# Improving a Minibinder Against TsaB, Round by Round

The target is the bacterial protein TsaB, the dimerization subunit of the tRNA threonylcarbamoyladenosine-modifying complex.

Target sequence: MGMKEGVEGVKILTLDSSSLSGSVSLCQGETLVAESLLNIRSTHSEKLLKQVDHLLEETGWRLADLDLLAVVTGPGSFTGLRIGIATIKGIAQVLNKPVVPISALQAVAMNLPLSPIPICAFLDARKSEVYTQLFEWHQTSGPVAIGDPAVLPPEQLLQKLSGPVALVGDGVFLYRQMIEDVLAAQALIPVAPVHQLCAAKASWLALQTYQSGLLQGAAEILPTYIRPSDAELNLSKNKAVNVRVNC

Starting binder sequence: MDDYDNYSVLEVLIVLFKNDPEILDYFKKTKDFEKFIKEVKELAEDPESSPEVKENAQKLLKLLEEEEEEQ

Predicted starting complex, target first:
Amino acid sequence: MGMKEGVEGVKILTLDSSSLSGSVSLCQGETLVAESLLNIRSTHSEKLLKQVDHLLEETGWRLADLDLLAVVTGPGSFTGLRIGIATIKGIAQVLNKPVVPISALQAVAMNLPLSPIPICAFLDARKSEVYTQLFEWHQTSGPVAIGDPAVLPPEQLLQKLSGPVALVGDGVFLYRQMIEDVLAAQALIPVAPVHQLCAAKASWLALQTYQSGLLQGAAEILPTYIRPSDAELNLSKNKAVNVRVNC
Amino acid sequence: MDDYDNYSVLEVLIVLFKNDPEILDYFKKTKDFEKFIKEVKELAEDPESSPEVKENAQKLLKLLEEEEEEQ
Repeated sequence: MGMKEGVEGVKILTLDSSSLSGSVSLCQGETLVAESLLNIRSTHSEKLLKQVDHLLEETGWRLADLDLLAVVTGPGSFTGLRIGIATIKGIAQVLNKPVVPISALQAVAMNLPLSPIPICAFLDARKSEVYTQLFEWHQTSGPVAIGDPAVLPPEQLLQKLSGPVALVGDGVFLYRQMIEDVLAAQALIPVAPVHQLCAAKASWLALQTYQSGLLQGAAEILPTYIRPSDAELNLSKNKAVNVRVNC
Repeated sequence: MDDYDNYSVLEVLIVLFKNDPEILDYFKKTKDFEKFIKEVKELAEDPESSPEVKENAQKLLKLLEEEEEEQ
């Protein structure tokens, strides 16, 4: 209710390729106008742009009419994050519009609205680890973090959890037996499609950021790396670049 | 931005302008266009740029030249 005022007409393009699926949404305010998801484990910037172009064609929107851009910046696939971020940066360069970074952990927690128990975002981090963060659902604020994001072995995480918890994210598909063994009836796991991160739900989070006024230009958007080796690699390469692509 | 990010963003722009010439016309009318073109030319000539970044910078500049000639 309070988050709706002042943003109702804002046209938003949101991209997610953090798990190598390609997800695109066009929203006007909180209204989902169009979305496209290709969960085929082979996402490229050209494919994301084709999804964007298709949605614009079908809706009659022009790229130049967009007011706000958003992209899931992680945690997630190193390659996937760079694809989505490069795509949104290219578009932002042309449009000179703000870009909102979205947490993949918070975005997947949007899939369990009004949960009466803590939400454990549970994303595959490869190397026998998961990206995780705990959330509580607040009626008007959506998923509010009640812990820091982390990356760790799933058994270690599960042994720290107490009481009923809802787990959501693609890590569930890899570790379901372990979750059942450690938590038993304390783990509530939704049906399979609920675990898919979708740009449309991330768009709502972008509106909250837009309304708060905490906006960034395209040049300032960086992938979120929780694992130190990924962050170290990315920082080293960033110091070698002189291109100034500002929005 | 690191060299890989420059490569990737330039590649996105090449695809975008090839697929939507109207968005290129839009961009040309912005105040940022001349600054952007200057930066792409600098990147193409920067010894710190990888061959791949230089190639994409040149492809983008050539694409912009061809679109202008059609109008």

Every structure and every outcome below is computed; none has been measured in the laboratory.

## 1. Y4W/D5E

A change is made to the binder: Y4W/D5E. The predicted outcome for binding is an improvement over the starting design, and the pair is carried forward.

Both positions lie at the start of the binder's helix 1. Tyrosine 4 rests on the target's R82, and so does the tryptophan that replaces it. D5 forms a salt bridge with R82, whereas E5 forms one with the target's K89 and lies against that side chain. D2 of the binder still pairs with R82, so the acidic groups now serve two basic residues instead of one. That may explain the gain, though the two mutations are not separated.

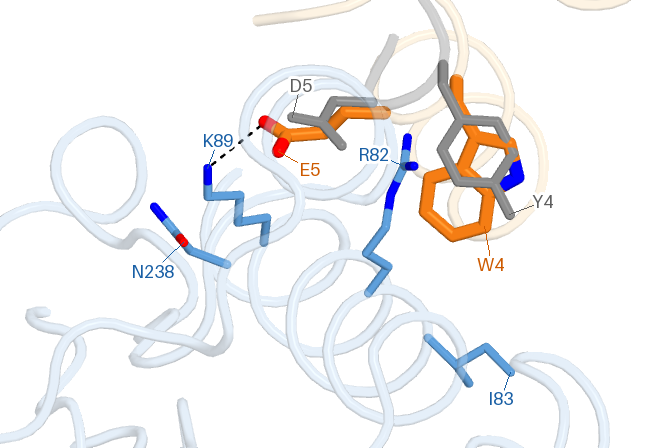
Close-up of Y4W/D5E near target residues R82, I83, K89 and N238, with the old side chains in gray, the new ones in orange and the target in blue. Dashes in these pictures mark polar contacts in a single prediction; only those that persist from model to model count as bonds in the text.

## 2. E22Q/F36M

Predicted binding affinity following E22Q/F36M turns out far lower than the incumbent's, so the incumbent stays.

In helix 2, E22 makes a salt bridge with the target's R62; the neutral Q22 has no lasting contact there. In helix 3, F36 covers the target's Q93, which M36 only grazes. Binder residue Y26 also loses its contact with the target's A64. Losing a charge pair and an aromatic contact together plausibly accounts for the decline, but their shares cannot be told apart.

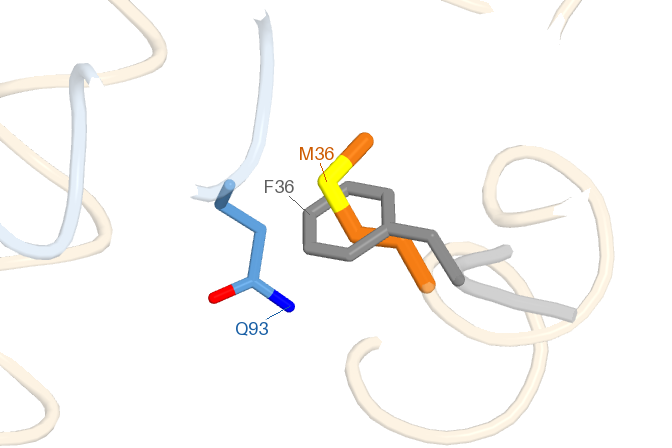
Close-up of F36M beside target residue Q93.

## 3. F27H/F36M

With F27H/F36M, the predicted hold of the binder on the target loosens greatly, and the incumbent is kept.

F27, in helix 2, sits against the target's Q93 and V94. H27 stays on V94 and adds a hydrogen bond to its backbone, but gives up Q93. M36 again has only a slight touch on Q93, and the whole binder shifts in its predicted position. The new hydrogen bond evidently does not make up for the rest. One reading is that too much aromatic surface is lost around Q93, where both mutations act.

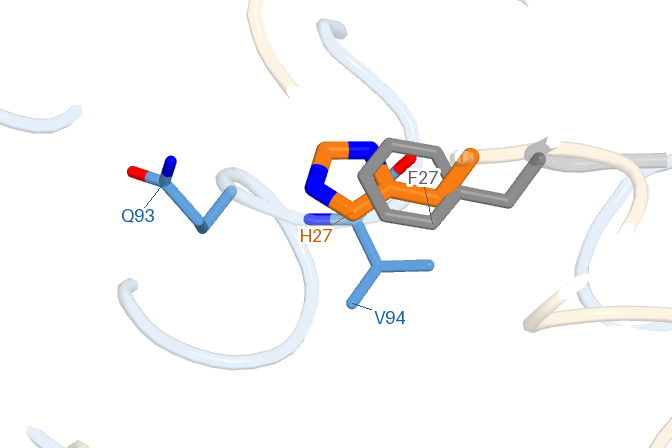
Close-up of F27H beside target residues Q93 and V94.

## 4. V9I/V12F

The consequence of V9I/V12F for predicted complex formation is a large loss, and the incumbent remains in place.

Both residues are in helix 1, facing the target's helices. I9 keeps the contact of V9 with A86 and adds K89. F12 keeps those of V12 with L49, T87 and G90 and adds I91. On paper the interface grows, yet E5 no longer lies against K89. A likely reason is bulk: phenylalanine is much larger than valine, and there may be little room for it here.

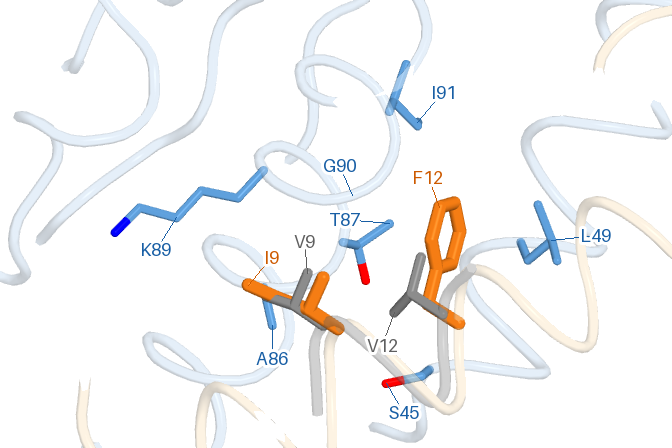
Close-up of V9I/V12F near target residues S45, L49, A86, T87, K89, G90 and I91.

## 5. F27L/F36N

A change is made to the binder: F27L/F36N. The predicted outcome for binding is a steep decline from the incumbent, which is retained.

Before the change, F27 covers the target's Q93 and V94 while F36 covers Q93. Afterward the predicted placement is too uncertain for contacts to be read at either position. Both mutations remove an aromatic ring, and N36 is polar as well, so a loss of hydrophobic surface is a reasonable inference. Which of the two matters more stays open.

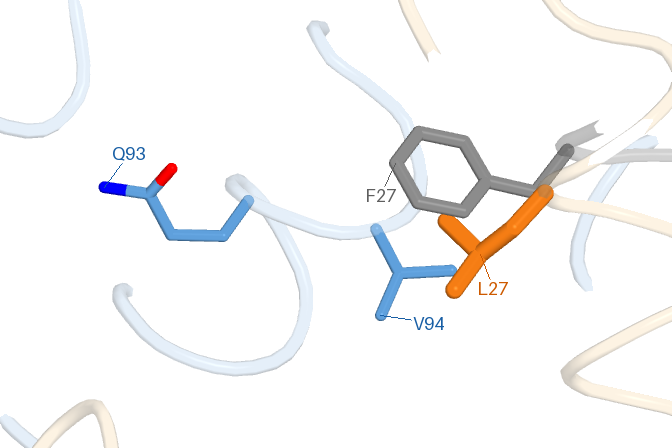
Close-up of F27L beside target residues Q93 and V94.

## 6. D2E/V12F

Predicted binding affinity following D2E/V12F turns out far lower, and the incumbent is unchanged.

D2 sits in the loop before helix 1 and forms a salt bridge with the target's R82. E2 carries the same charge on a longer side chain but has no steady contact. F12 once more touches L49, T87, G90 and I91, while V15 of the binder lets go of L49. The lost salt bridge and the bulk of phenylalanine could each contribute. V12F has now been part of two large predicted losses, with a different partner each time.

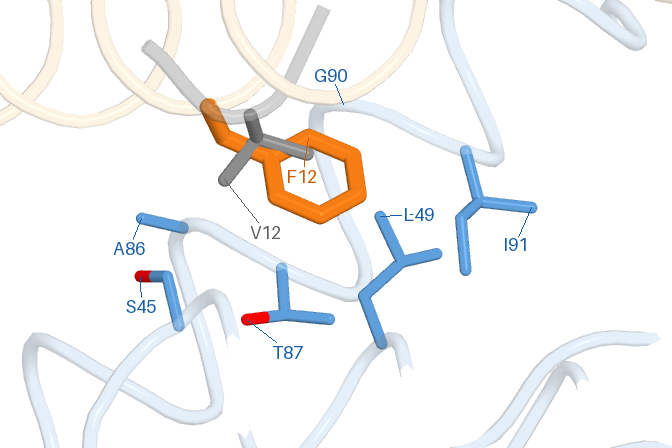
Close-up of V12F near target residues S45, L49, A86, T87, G90 and I91.

## 7. F17K/F27Y

With F17K/F27Y, the predicted hold of the binder on the target loosens greatly, so the incumbent carries on.

F17, near the end of helix 1, and F27, in helix 2, both rest on the target's V94. No reliable contacts can be assigned to K17 or Y27. Putting a positive charge where a ring met a hydrophobic valine is a probable cause. Tyrosine is the milder change, but its own effect is not isolated.

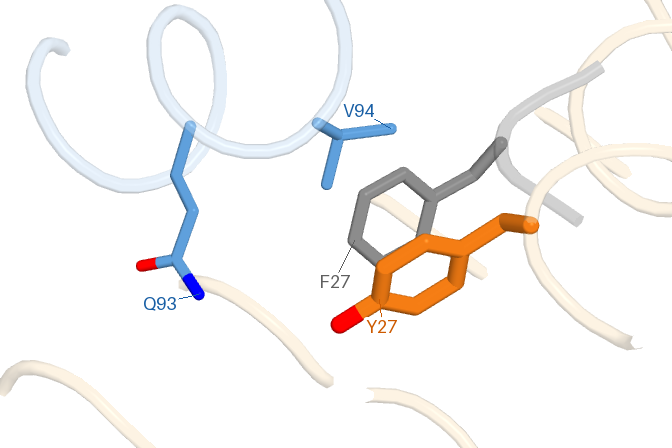
Close-up of F27Y beside target residues Q93 and V94.

## 8. I23L/T30Q/D32N

The consequence of I23L/T30Q/D32N for predicted complex formation is a gain, and all three mutations join the incumbent.

In helix 2, I23 touches the target's L63, A64 and V94; L23 keeps L63 and V94. In the following loop, Q30 has the same faint contact with V94 that T30 had. At the start of helix 3, D32 has a hydrogen bond to N96, while N32 only skims Q93 and N96. L13 of the binder gains Q93, but E22 loses its salt bridge with R62. These contacts do not explain the improvement, and no single mutation can claim it.

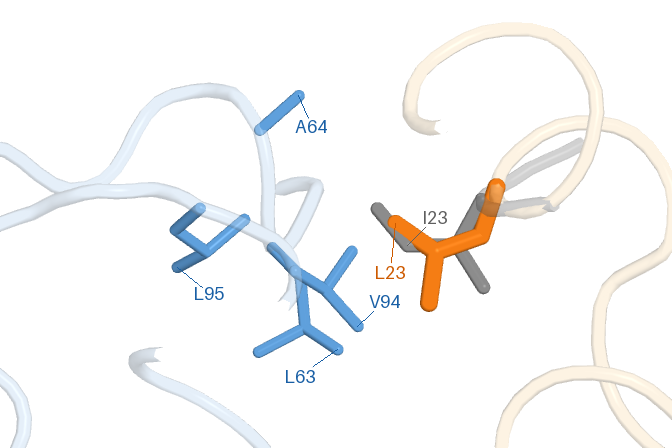
Close-up of I23L near target residues L63, A64, V94 and L95.

## 9. V12T/F17Y

A change is made to the binder: V12T/F17Y. The predicted outcome for binding is a sharp decline, and the incumbent stands.

V12 fits against the target's L49, T87 and G90, and F17 against V94. After the change neither residue has a dependable predicted position. Each mutation adds a hydroxyl group to a largely hydrophobic contact, which may carry a cost. F17 has now been replaced twice, by lysine and by tyrosine, with a large predicted loss both times, though never alone.

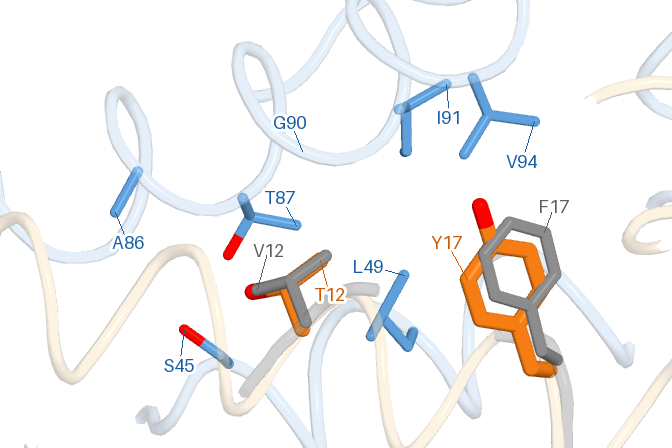
Close-up of V12T/F17Y near target residues S45, L49, A86, T87, G90, I91 and V94.

## 10. W4E/S8I/V12T

Predicted binding affinity following W4E/S8I/V12T turns out lower than the incumbent's, plainly though not drastically, and the incumbent is kept.

All three positions are in helix 1. W4 lies over the target's R82 and I83; E4 replaces that with a salt bridge to R82. I8 gains I83 and A86, where S8 had only a faint touch on A86. T12 holds L49 and G90 but drops T87. The binder shifts, and L13 leaves Q93. Since D2 already pairs with R82, a second acid there may add less than the tryptophan's broad surface gave.

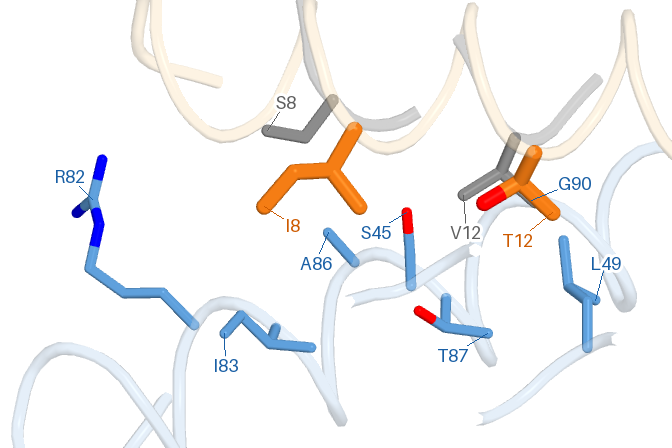
Close-up of S8I/V12T near target residues S45, L49, R82, I83, A86, T87 and G90.

## 11. L13A/Q71M

With L13A/Q71M, the predicted hold of the binder on the target loosens greatly, and the incumbent remains.

L13, in helix 1, sits on the target's G90 and Q93. A13 is left with a marginal touch on V94. Residue 71, at the binder's tail, has no steady contact before or after. The binder shifts, V9 leaves A86 and V12 leaves T87. Alanine is probably too small to fill the space leucine occupied, and the idle tail makes L13A the likelier cause.

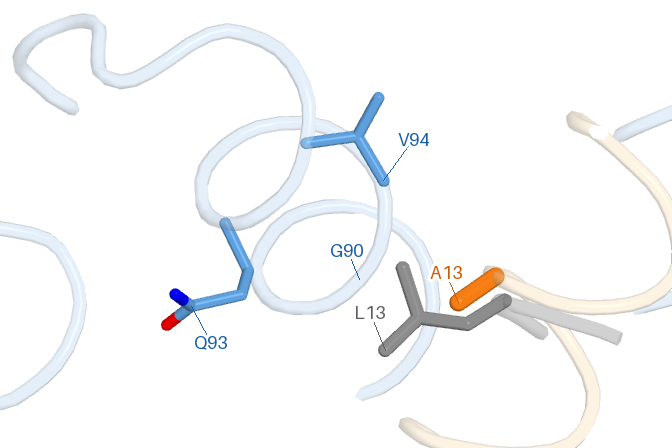
Close-up of L13A near target residues G90, Q93 and V94.

## 12. L16M/L23I

The consequence of L16M/L23I for predicted complex formation is no real difference, and the incumbent is not replaced.

L16, in helix 1, touches the target's L49 and I91; M16 keeps both and adds V94. I23 restores the contact with A64 that L23 lacks. Against this, N19 of the binder loses its hydrogen bond to D53. All the side chains exchanged are hydrophobic and similar in size, which fits the flat result.

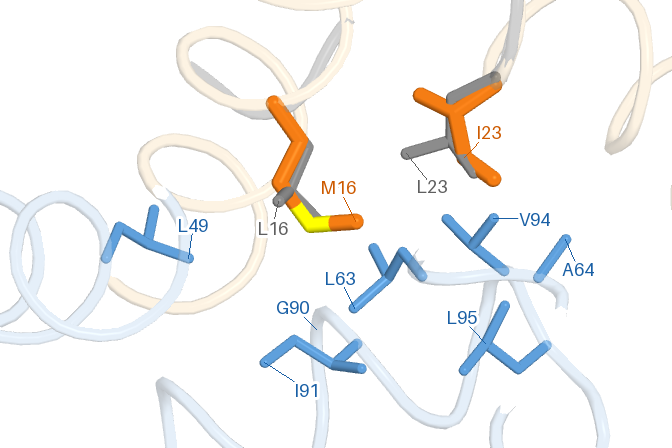
Close-up of L16M/L23I near target residues L49, L63, A64, G90, I91, V94 and L95.

## 13. W4Q/L16Y

A change is made to the binder: W4Q/L16Y. The predicted outcome for binding is a severe decline, and the incumbent holds its place.

W4 covers the target's R82 and I83, and L16 touches L49 and I91. The new residues have no trustworthy predicted placement. Q4 gives up a large aromatic surface, and Y16 brings a bulkier, more polar side chain to a spot where leucine and methionine appear interchangeable. Either could be responsible.

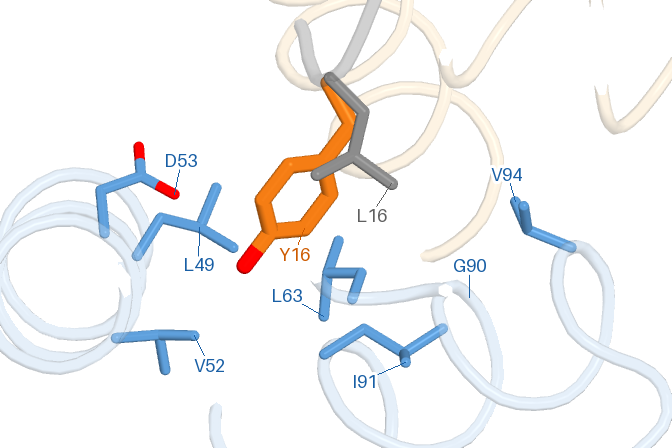
Close-up of L16Y near target residues L49, V52, D53, L63, G90, I91 and V94.

## 14. E5F/Y26M

Predicted binding affinity following E5F/Y26M turns out lower, a plain loss, and the incumbent continues.

E5 has a salt bridge with the target's K89. F5 gives that up and lies instead against R82, I85, A86 and P223. In helix 2, Y26 touches A64 and L95, while M26 touches V94 and L95. Elsewhere, L16 leaves L49 and N19 loses its hydrogen bond to D53. The lost charge pair is a plausible reason, since F5 otherwise gains plenty of contact.

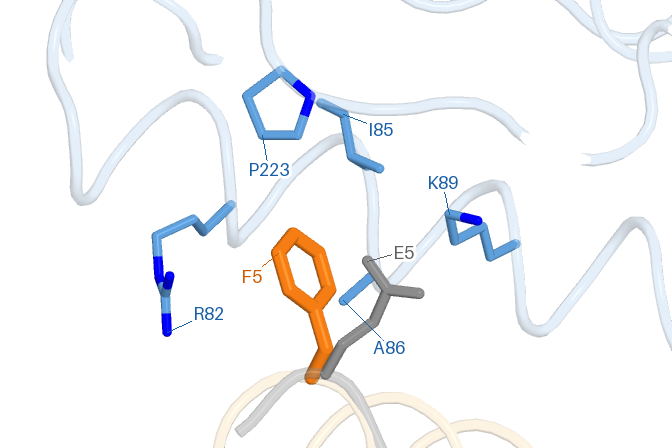
Close-up of E5F near target residues R82, I85, A86, K89 and P223.

## 15. N19T/E67I

With N19T/E67I, the predicted hold of the binder on the target tightens, and both mutations are carried forward.

N19, at the end of helix 1, has a hydrogen bond to the target's D53; T19 rests against D53 without one. Position 67, in helix 4, has no steady contact with the target in either form. Y26 gains a hydrogen bond to the backbone of L95, which may help. The contacts offer no clearer explanation.

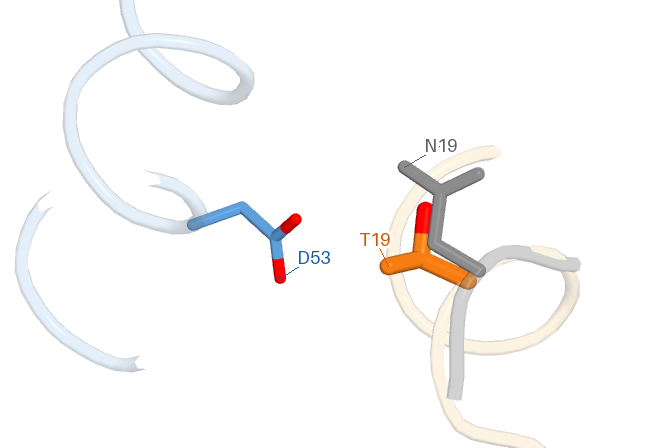
Close-up of N19T beside target residue D53.

## 16. L13V/F27S

The consequence of L13V/F27S for predicted complex formation is a gain, and the pair enters the incumbent.

V13 stays on the target's G90 and adds V94. S27 drops Q93 but keeps V94, with a hydrogen bond to its backbone. W4 extends to A86, while L16 exchanges L49 for V94. A small polar side chain that can bond to the backbone seems to suit position 27, although H27 made a similar bond in a losing combination. The bond alone is therefore not a full explanation.

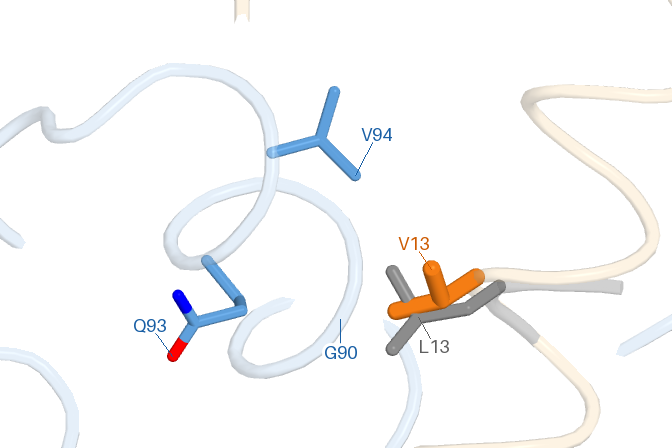
Close-up of L13V near target residues G90, Q93 and V94.

## 17. E5K/L23M

A change is made to the binder: E5K/L23M. The predicted outcome for binding is a marked decline, and the incumbent is retained.

E5 pairs with the target's K89; K5 places a like charge near it. D2 also loses its salt bridge with R82, and W4 leaves A86. M23 keeps V94 and adds L63, so its own contacts show no harm. Repulsion between the two lysines is the likeliest reason.

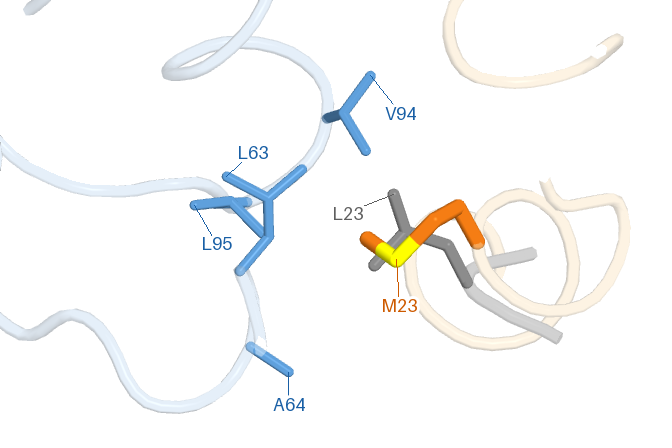
Close-up of L23M near target residues L63, A64, V94 and L95.

## The final design

The overall best is the incumbent from round 16, predicted to bind far better than the starting design. It carries Y4W, D5E, L13V, N19T, I23L, F27S, T30Q, D32N and E67I.

Final binder sequence: MDDWENYSVLEVVIVLFKTDPELLDYSKKQKNFEKFIKEVKELAEDPESSPEVKENAQKLLKLLEEIEEEQ

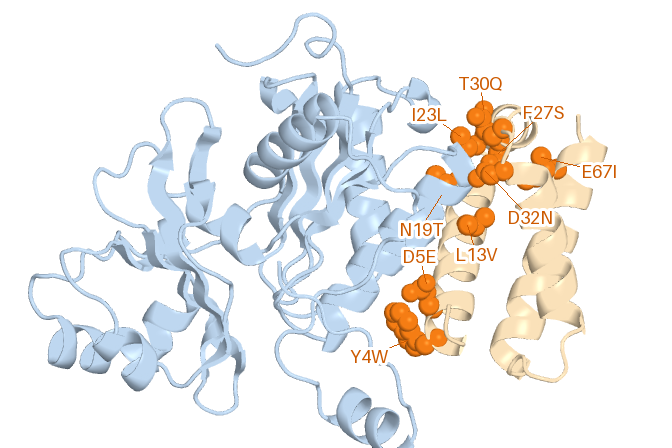
The whole final complex, with the target in pale blue, the binder in pale orange and the side chains that differ from the start as orange spheres.

## What this target wants from a binder

The predictions favor a binder whose helix 1 does most of the work. At its start, the target offers two basic residues, R82 and K89. Aspartate at position 2 and glutamate at position 5 answer them, with tryptophan at position 4 spread over R82, I83 and A86. Replacing E5 with phenylalanine or lysine accompanies a loss each time, and so does replacing W4 with glutamate or glutamine.

Further along, the surface formed by L49, A86, T87, G90, I91 and V94 favors hydrophobic side chains of fitting size. Valine is the safest choice at position 12, where both phenylalanine and threonine appear only in losing combinations. Position 13 accepts leucine or valine, but alanine looks too small. Position 16 tolerates leucine or methionine, and position 23 leucine or isoleucine.

Around Q93 and V94, phenylalanine is favored at positions 17 and 36, since every substitution tried there comes with a large predicted loss. Position 27 is different: serine appears in a winning pair, while histidine, leucine and tyrosine appear in losing ones.

The things to avoid are positive charge near K89, oversized or polar side chains at position 12, and the loss of the rings at positions 4, 17 and 36. Most of these lessons rest on mutations made together, so they are best treated as strong hints rather than isolated effects.